Designing a nanobody against an Aha1-like protein from Agreia

How does a binder take hold of a surface where charged, polar and greasy groups lie side by side? Charges need partners to make up for the water they lose, amides need hydrogen bonds at the proper distance and angle, and hydrocarbon needs a close fit. That was the problem posed by a patch of helix, strand and loop on our target, the Activator of Hsp90 ATPase homologue 1/2-like C-terminal domain-containing protein from Agreia.

The target had this sequence: MADYSRPNTSAGWDVGVRQTVLGSRKAVWAFLVGEGLPLWLGKTTKLPLVKGAAYETDDDITGRVLSVQPGVDLRVSWRPGEWNHDSTLQLSLKEADGATTISFHQQKLTSRDERKMMLGRWKGVASDLEKALKRQAK

The starting binder, a nanobody of 118 residues, had this one: QVQLVESGGGLVQPGGSLRLSCAASGFTFSKAMMNWYRQVPGQGLEWVTSIDPSGDDFYADSVKGRFTVSRDNPKSTVSLQMNSLKPEDTGVYYCMANIRGPEDIDHWGQGTQVTVSS

A model of the two together, with the target as the first chain:
């Protein structure tokens, strides 16, 4: 798992995590926007794949879909209820050699402490996704 | 100058089939991700299916196994074969192109009506 995050003092802080998983881009996408939603987005069973559509999870995360290219890229706003600001969360997929790399990139974080907390969260998510997709691939 | 023109909609009974077509012009079709969306009464806009430049296809769970998307790059067309149609499939179907470049711009057609009713 690679960590490519860095501070961005002019547009807020950002963080990035990458994880290579077993499976095709098609299978990984289907998991991420279906059964895998609770692992990364929040407690929900659905995400409308429509630019501009709003979503809300059972664990009080809200946002909107900002862009969608199925199998390639998904960008949402992502705000836990305790925050007073939005963030931007982007998923990207790249397939090579029978495996797929999932990249998470989050922007508009408001402090170094918030960035550190989110880095820990996305590292945990990346690990959970790797394990879940490994079991699915068997 | 980008144009997407859908056709093939109509009235069909439940269990029937329709084939939608989308004629594209004004951009490099072979490099675009092509998409079908539908406006369902009472539910708003819904993603249905996509096909990327390499021919990889993606489907919403609600249409998997019943709908097939295809593209014909020489003719600059994308098609949607819809089988085993249900009343829930009723809506206006839109073709949409994602054109990757310095400006990621989504281009939409005007839509074609599909009505599934007995």
């Amino acid at each position: 798992m690679a960590d490519y995050s860095r501070p961005n003092t002019s547009a807020g802080w950002d963080v990035g995590v990458r994880q290579t998983v077993l499976g095709s881009r098609k299978a990984v996408w289907a998991f991420l926007v279906g059964e895998g939603l609770p692992l990364w987005l929040g407690k929900t069973t659905k995400l409308p794949l429509v630019k501009g559509a709003a979503y809300e999870t059972d664990d009080d995360i809200t946002g909107r879909v900002l862009s969608v290219q199925p199998g390639v890229d998904l960008r949402v706003s992502w705000r836990p209820g305790e925050w007073n600001h939005d963030s931007t969360l982007q998923l990207s997929l790249k397939e090579a050699d029978g495996a797929t790399t999932i990249s998470f990139h989050q922007q508009k974080l408001t402090s170094r402490d918030e960035r550190k907390m989110m880095l820990g969260r996305w590292k945990g998510v990346a690990s959970d996704l790797e394990k879940a997709l490994k079991r699915q691939a068997k | 100058q980008v144009q997407l023109v859908e056709s093939g909609g109509g009235l069909v009974q439940p269990g029937g089939s329709l084939r939608l077509s989308c004629a594209a012009s004004g951009f490099t079709f072979s490099k675009a991700m092509m998409n079908w969306y539908r406006q369902v009464p009472g539910q708003g806009l819904e993603w249905v299916t996509s096909i990327d430049p390499s021919g990889d296809d993606f489907y919403a769970d609600s249409v998997k196994g019943r709908f097939t998307v295809s593209r014909d790059n020489p003719k600059s067309t994308v098609s949607l074969q819809m089988n085993s149609l249900k009343p829930e499939d009723t809506g206006v179907y839109y073709c949409m192109a994602n054109i990757r470049g310095p400006e990621d711009i989504d281009h939409w057609g005007q839509g074609t009506q599909v009505t599934v009713s007995s």

Residues are numbered sequentially along each chain, with no antibody numbering scheme. All structures and binding outcomes here were computational estimates, and none was measured.

In the starting model, the binder's CDR2 loop faced a target helix, where D52 and D56 formed salt bridges with target R25, and D57 with target K26. Binder F58 lay between that helix and the target loop carrying P70. M33 in CDR1, along with N98 and R100 in CDR3, gathered around target Q69, while framework residues Y37, L45 and W47 covered target L49 and V50. Each candidate was compared with the reference, meaning the best design so far, which at first was this one.

We began with D57Y in CDR2, which was predicted to diminish binding sharply. The aspartate had paired with target K26, and with tyrosine there the binder could not be placed reliably. A neutral ring can lie along a lysine but cannot form a salt bridge, so the missing charge was a likely cause.

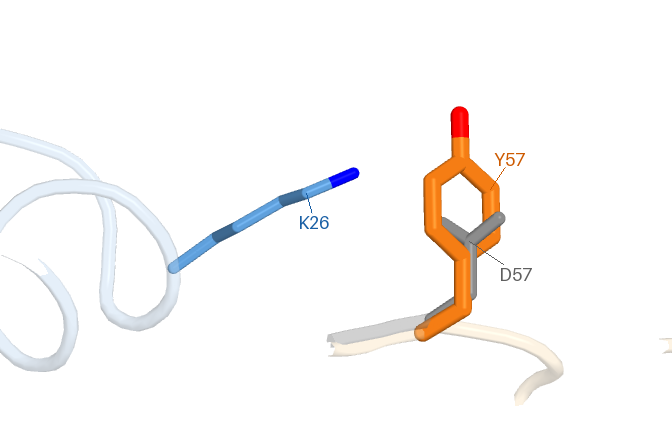
D57Y beside target K26, with the old side chain in gray, the new one in orange and the target in blue, as in all the close-ups. Dashes in these pictures mark polar contacts in a single prediction; a bond that most other predictions lack is treated as absent in the text.

D52E ranked far lower than the reference. Binder D52 had formed a salt bridge with target R25, and although glutamate kept the charge, no trustworthy complex emerged. Perhaps the extra methylene carried the carboxylate past its best position.

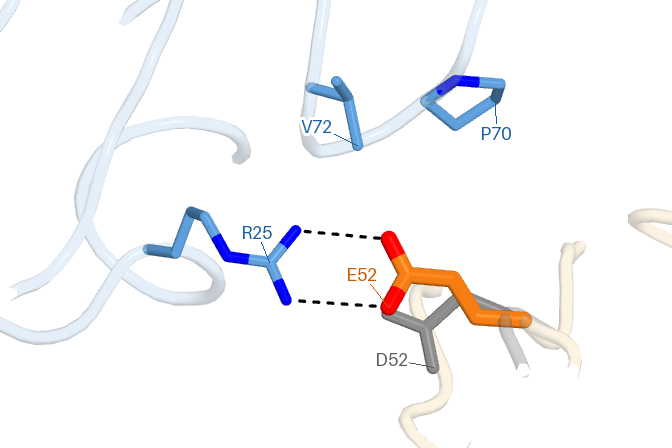
D52E with target R25, P70 and V72.

In CDR3, R100D brought a large predicted loss. The arginine had rested against target Q69, whereas the mutant's position on the target was uncertain. The mutation both shortened the side chain and reversed its charge, and either change could have been responsible.

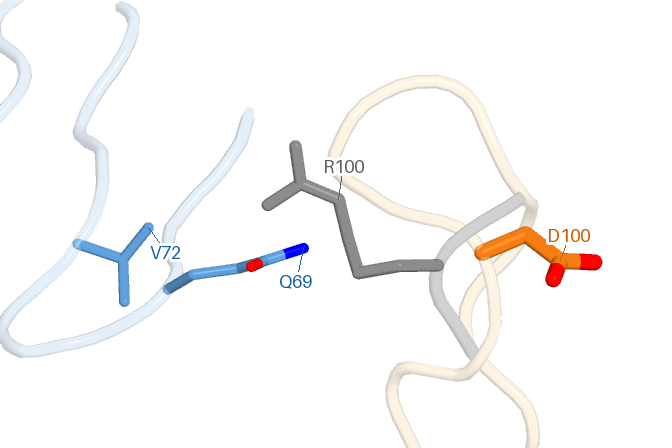
R100D laid onto the reference pose, near target Q69 and V72.

The CDR1 mutation M33R was predicted to destabilize the complex severely. Methionine had lain against target Q69 and P70, and arginine gave no dependable arrangement to inspect. A plausible reading was that its charged tip was costly to bury against these neutral residues.

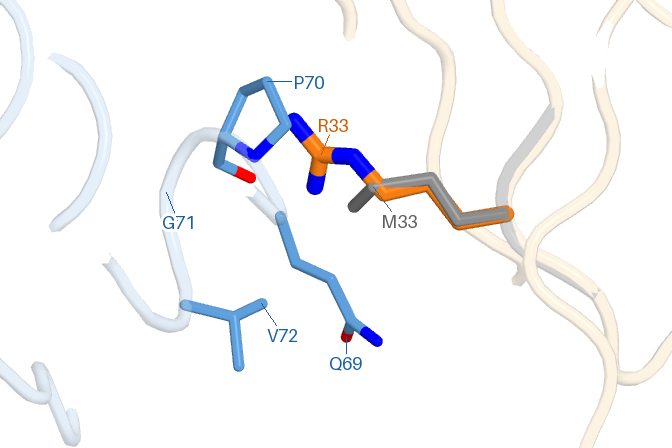
M33R superimposed on the reference pose, with target Q69, P70, G71 and V72.

Back in CDR2, D52F ranked far lower. Phenylalanine could not replace the salt bridge to target R25, and the binding geometry was left unresolved. Taken with the glutamate result, this suggested that the position needed both the charge and the short reach of aspartate.

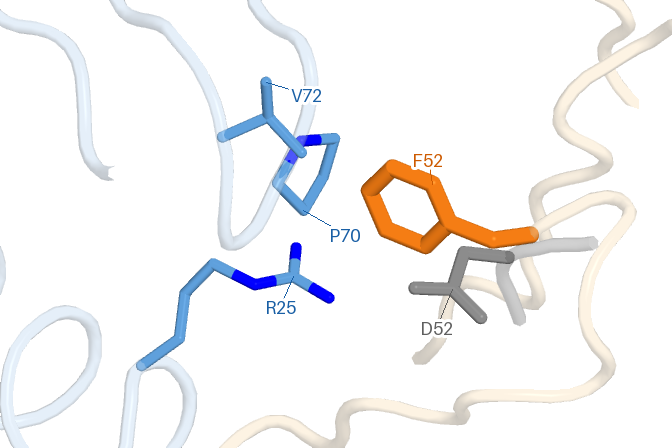
D52F alongside target R25, P70 and V72.

With F58W, binding was predicted to diminish greatly. The binder's phenylalanine had touched R25, K26 and W29 on the target helix, and P70 and G71 on the loop. The tryptophan candidate had no convincing placement, possibly because its larger ring system did not fit between them.

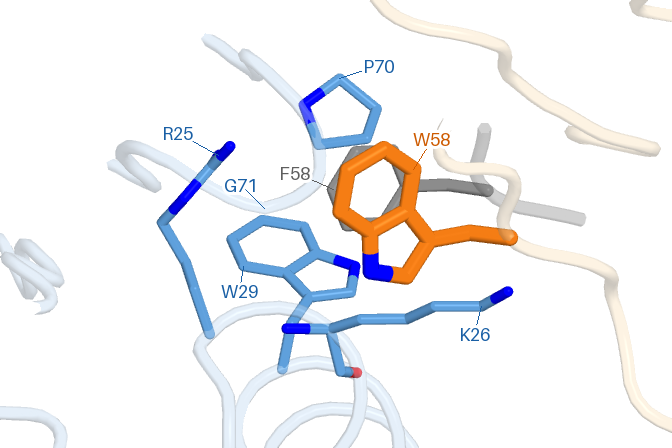
F58W among target R25, K26, W29, P70 and G71.

F58Q, at the same position, also gave a large predicted loss. No reliable interface replaced the contacts of the ring. Excess bulk could hardly explain this one, and more likely a polar amide was a poor partner for the nonpolar surfaces of target P70 and the stem of K26.

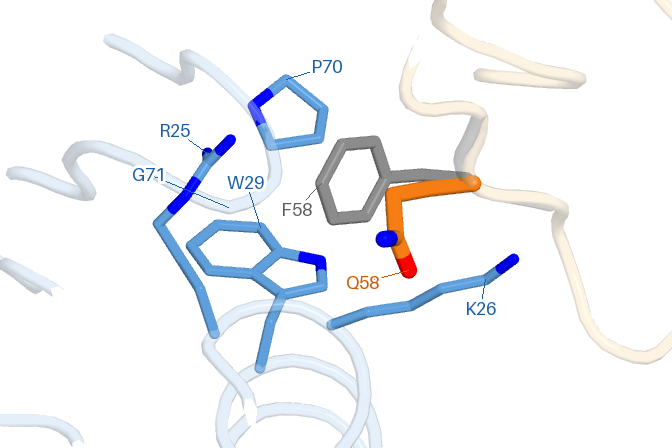
F58Q laid onto the reference pose, amid target R25, K26, W29, P70 and G71.

Next came N98K in CDR3, which was predicted to boost binding. Asparagine had leaned on target Q69, and lysine did the same, so the contacts did not explain the gain. A longer, more flexible chain may simply have settled better along the target strand. This candidate became the reference, and K98 was carried forward.

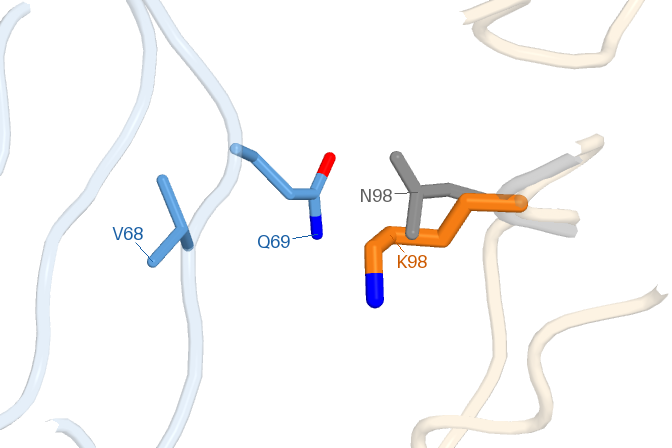
N98K next to target V68 and Q69.

On that background, F58L ranked higher. Leucine kept contact with target K26 and P70 but gave up R25, W29 and G71, and binder S50 drew away from P70. In exchange, binder N35 gained a hydrogen bond to target Q69, the backbone of binder D57 gained one to target K26, and binder R100 formed a salt bridge with target D73. The inference was that a smaller side chain, still hydrophobic, let the nanobody settle so that polar groups met elsewhere. The reference now carried F58L/N98K.

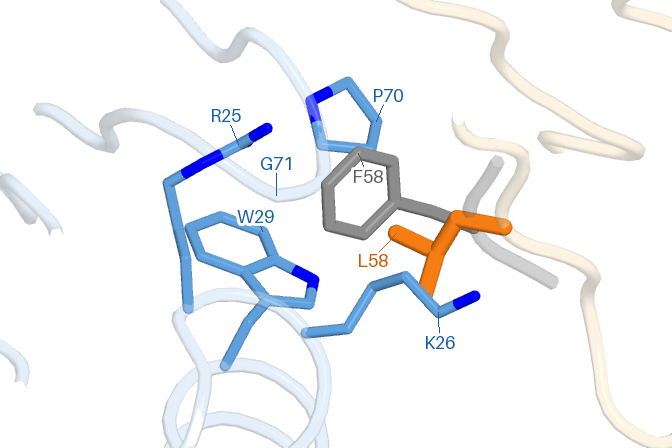
F58L with target R25, K26, W29, P70 and G71.

S50H in CDR2 was predicted to destabilize the complex greatly. Serine had only grazed target Q69 and P70, and with histidine the model could not settle on a binding mode. A light contact need not mean spare room, and the ring may have crowded the target.

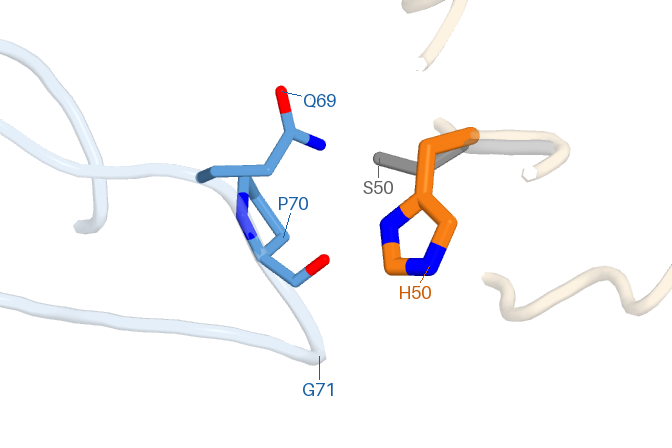
S50H superimposed on the reference pose, near target Q69, P70 and G71.

The candidate with N35Q in CDR1 ranked far lower. Where asparagine had hydrogen bonded to target Q69, glutamine lay against P70. Binder S50 regained its contact with P70, but binder Y37 lost its hydrogen bond to the backbone of target L49, and the bridge from binder R100 to target D73 broke. One added methylene seemed to have shifted the fit right across the interface.

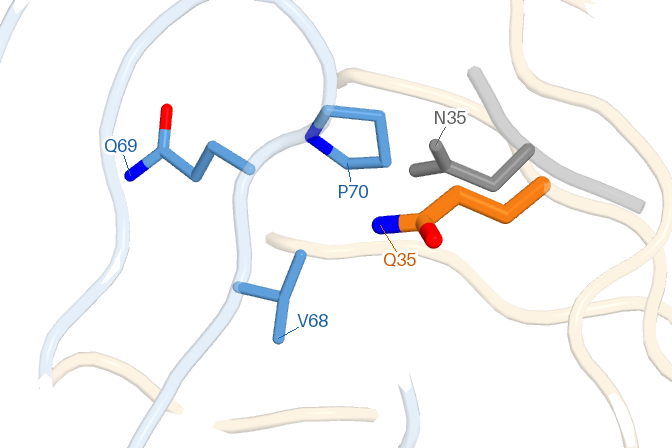
N35Q beside target V68, Q69 and P70.

K98Q produced a predicted loss. In the current reference, binder K98 both touched target Q69 and donated a hydrogen bond to the backbone of V68. Glutamine kept that bond but lost the packing. Binder S50 returned to target P70, while the links from binder N35 to Q69 and from binder R100 to D73 disappeared. Lysine therefore appeared to offer more than a hydrogen bond, perhaps through its long stem or its charge.

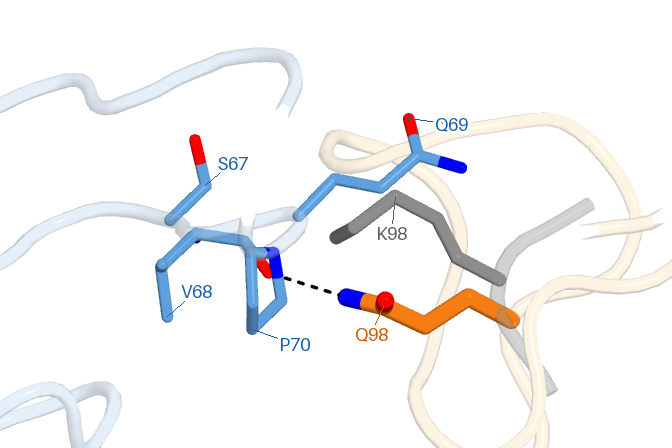
K98Q along target S67, V68, Q69 and P70.

L58R was predicted to diminish binding steeply. Leucine had nestled against target K26 and P70, and the arginine candidate yielded no credible complex. A bulky positive group was probably unwelcome so close to the target's own R25 and K26.

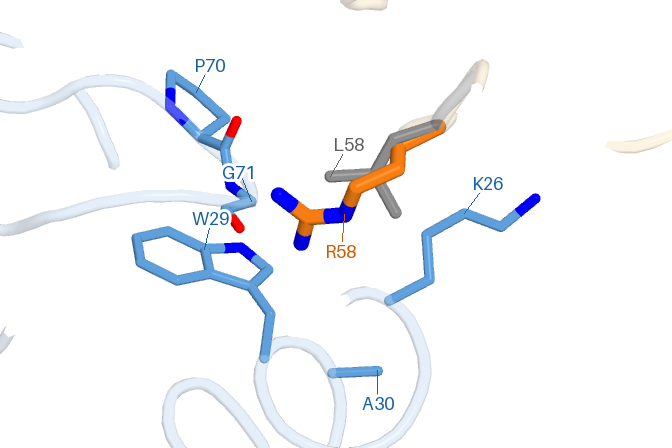
L58R laid onto the reference pose, with target K26, W29, A30, P70 and G71.

For N35D, the predicted loss was large. The binder could no longer be positioned with any certainty, although aspartate has nearly the shape of asparagine. It lacks the amide's donor group and adds a charge, either of which could have spoiled the pairing with target Q69.

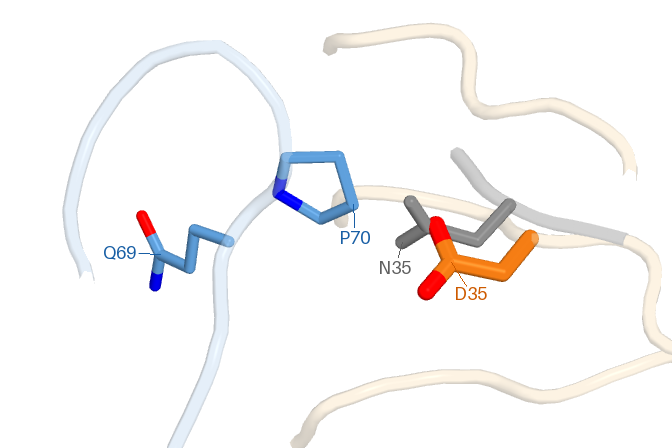
N35D facing target Q69 and P70.

N35L likewise ranked far lower than the reference. Leucine offered similar size but no side-chain hydrogen bond to target Q69, and the modelled arrangement was unreliable. Filling the space with hydrocarbon was apparently no substitute for the polar contact.

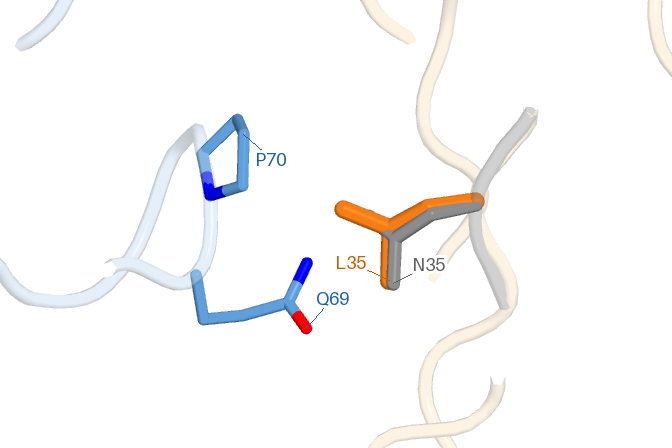
N35L superimposed on the reference pose, by target Q69 and P70.

Then L58Y was predicted to destabilize the complex. Tyrosine kept leucine's contacts with target K26 and P70 and reached W29 and G71 as well, while binder M33 and S50 both gained contact with P70. Yet binder N35 lost its hydrogen bond to Q69, and binder R100 its salt bridge to D73. This largely reversed the trade seen with F58L, supporting the idea that a ring here bought local packing at the expense of polar contacts farther away.

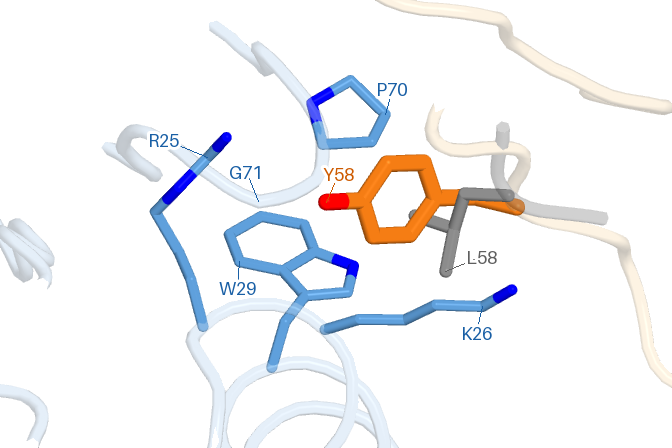
L58Y among target R25, K26, W29, P70 and G71.

N35A was predicted to diminish binding greatly. A methyl group could not make asparagine's hydrogen bond to target Q69, and no well-defined interface remained. Since alanine was unlikely to crowd anything, the result pointed to a need for the amide itself.

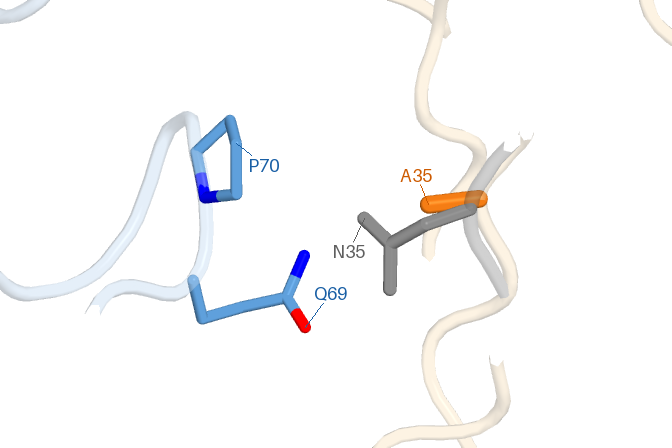
N35A laid onto the reference pose, near target Q69 and P70.

Nearby in CDR1, M33Y brought a predicted gain. Methionine in the reference had touched target Q69, and tyrosine kept that contact while extending to V72. Its flat, uncharged ring plausibly covered the glutamine and the hydrophobic valine in a way that neither methionine nor the earlier arginine could. The mutation was kept.

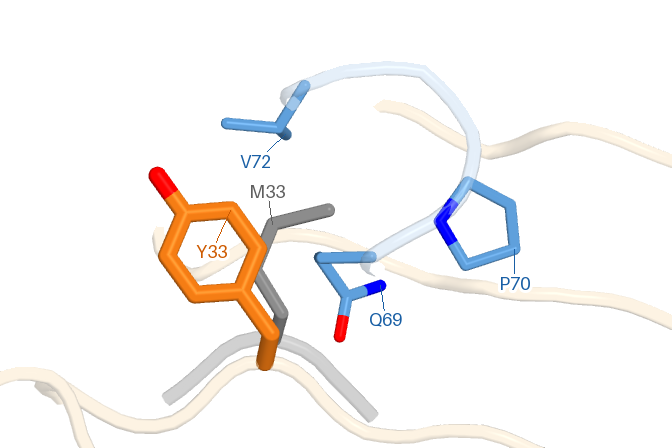
M33Y with target Q69, P70 and V72.

The best design overall was thus M33Y/F58L/N98K, which ranked far higher than the start and had a confidently predicted interface.

Its sequence was: QVQLVESGGGLVQPGGSLRLSCAASGFTFSKAYMNWYRQVPGQGLEWVTSIDPSGDDLYADSVKGRFTVSRDNPKSTVSLQMNSLKPEDTGVYYCMAKIRGPEDIDHWGQGTQVTVSS

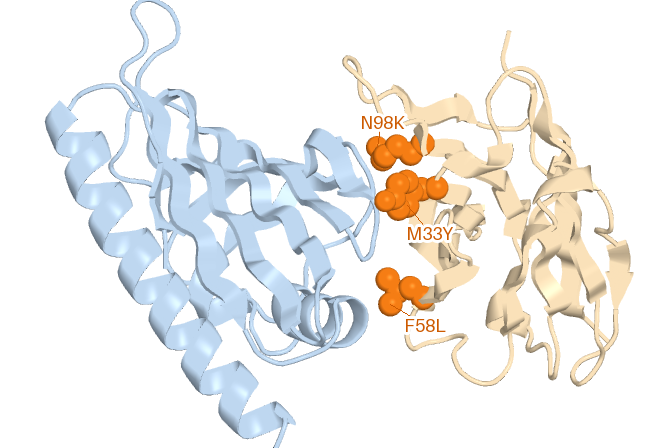
The whole final complex, with the target in pale blue, the binder in pale orange and the side chains of M33Y/F58L/N98K as orange spheres.

So what did this target want from a binder? Opposite its basic residues R25 and K26, the predictions favored aspartates at binder positions 52, 56 and 57, although 56 was never varied. At binder position 58 they favored a compact hydrophobic leucine against target K26 and P70. Around target Q69, they favored a tyrosine at 33 that also reached V72, an asparagine at 35 for the hydrogen bond, and a lysine at 98 lying alongside, with an arginine at 100 to meet target D73. Framework Y37, L45 and W47 covered the target's L49 and V50 loop in the final model, but their preferences went untested.

The predictions argued against lengthening the acid at 52, trading the acids at 52 or 57 for rings, putting arginine at 33 or 58, and putting aspartate at 100. They also disfavored histidine in place of the small serine at 50, an aromatic or amide side chain at 58, an amide at 98, and every replacement tried at 35. Above all, they favored side chains sized to let the polar partners meet across the whole site, even when a larger residue would have touched more of the target.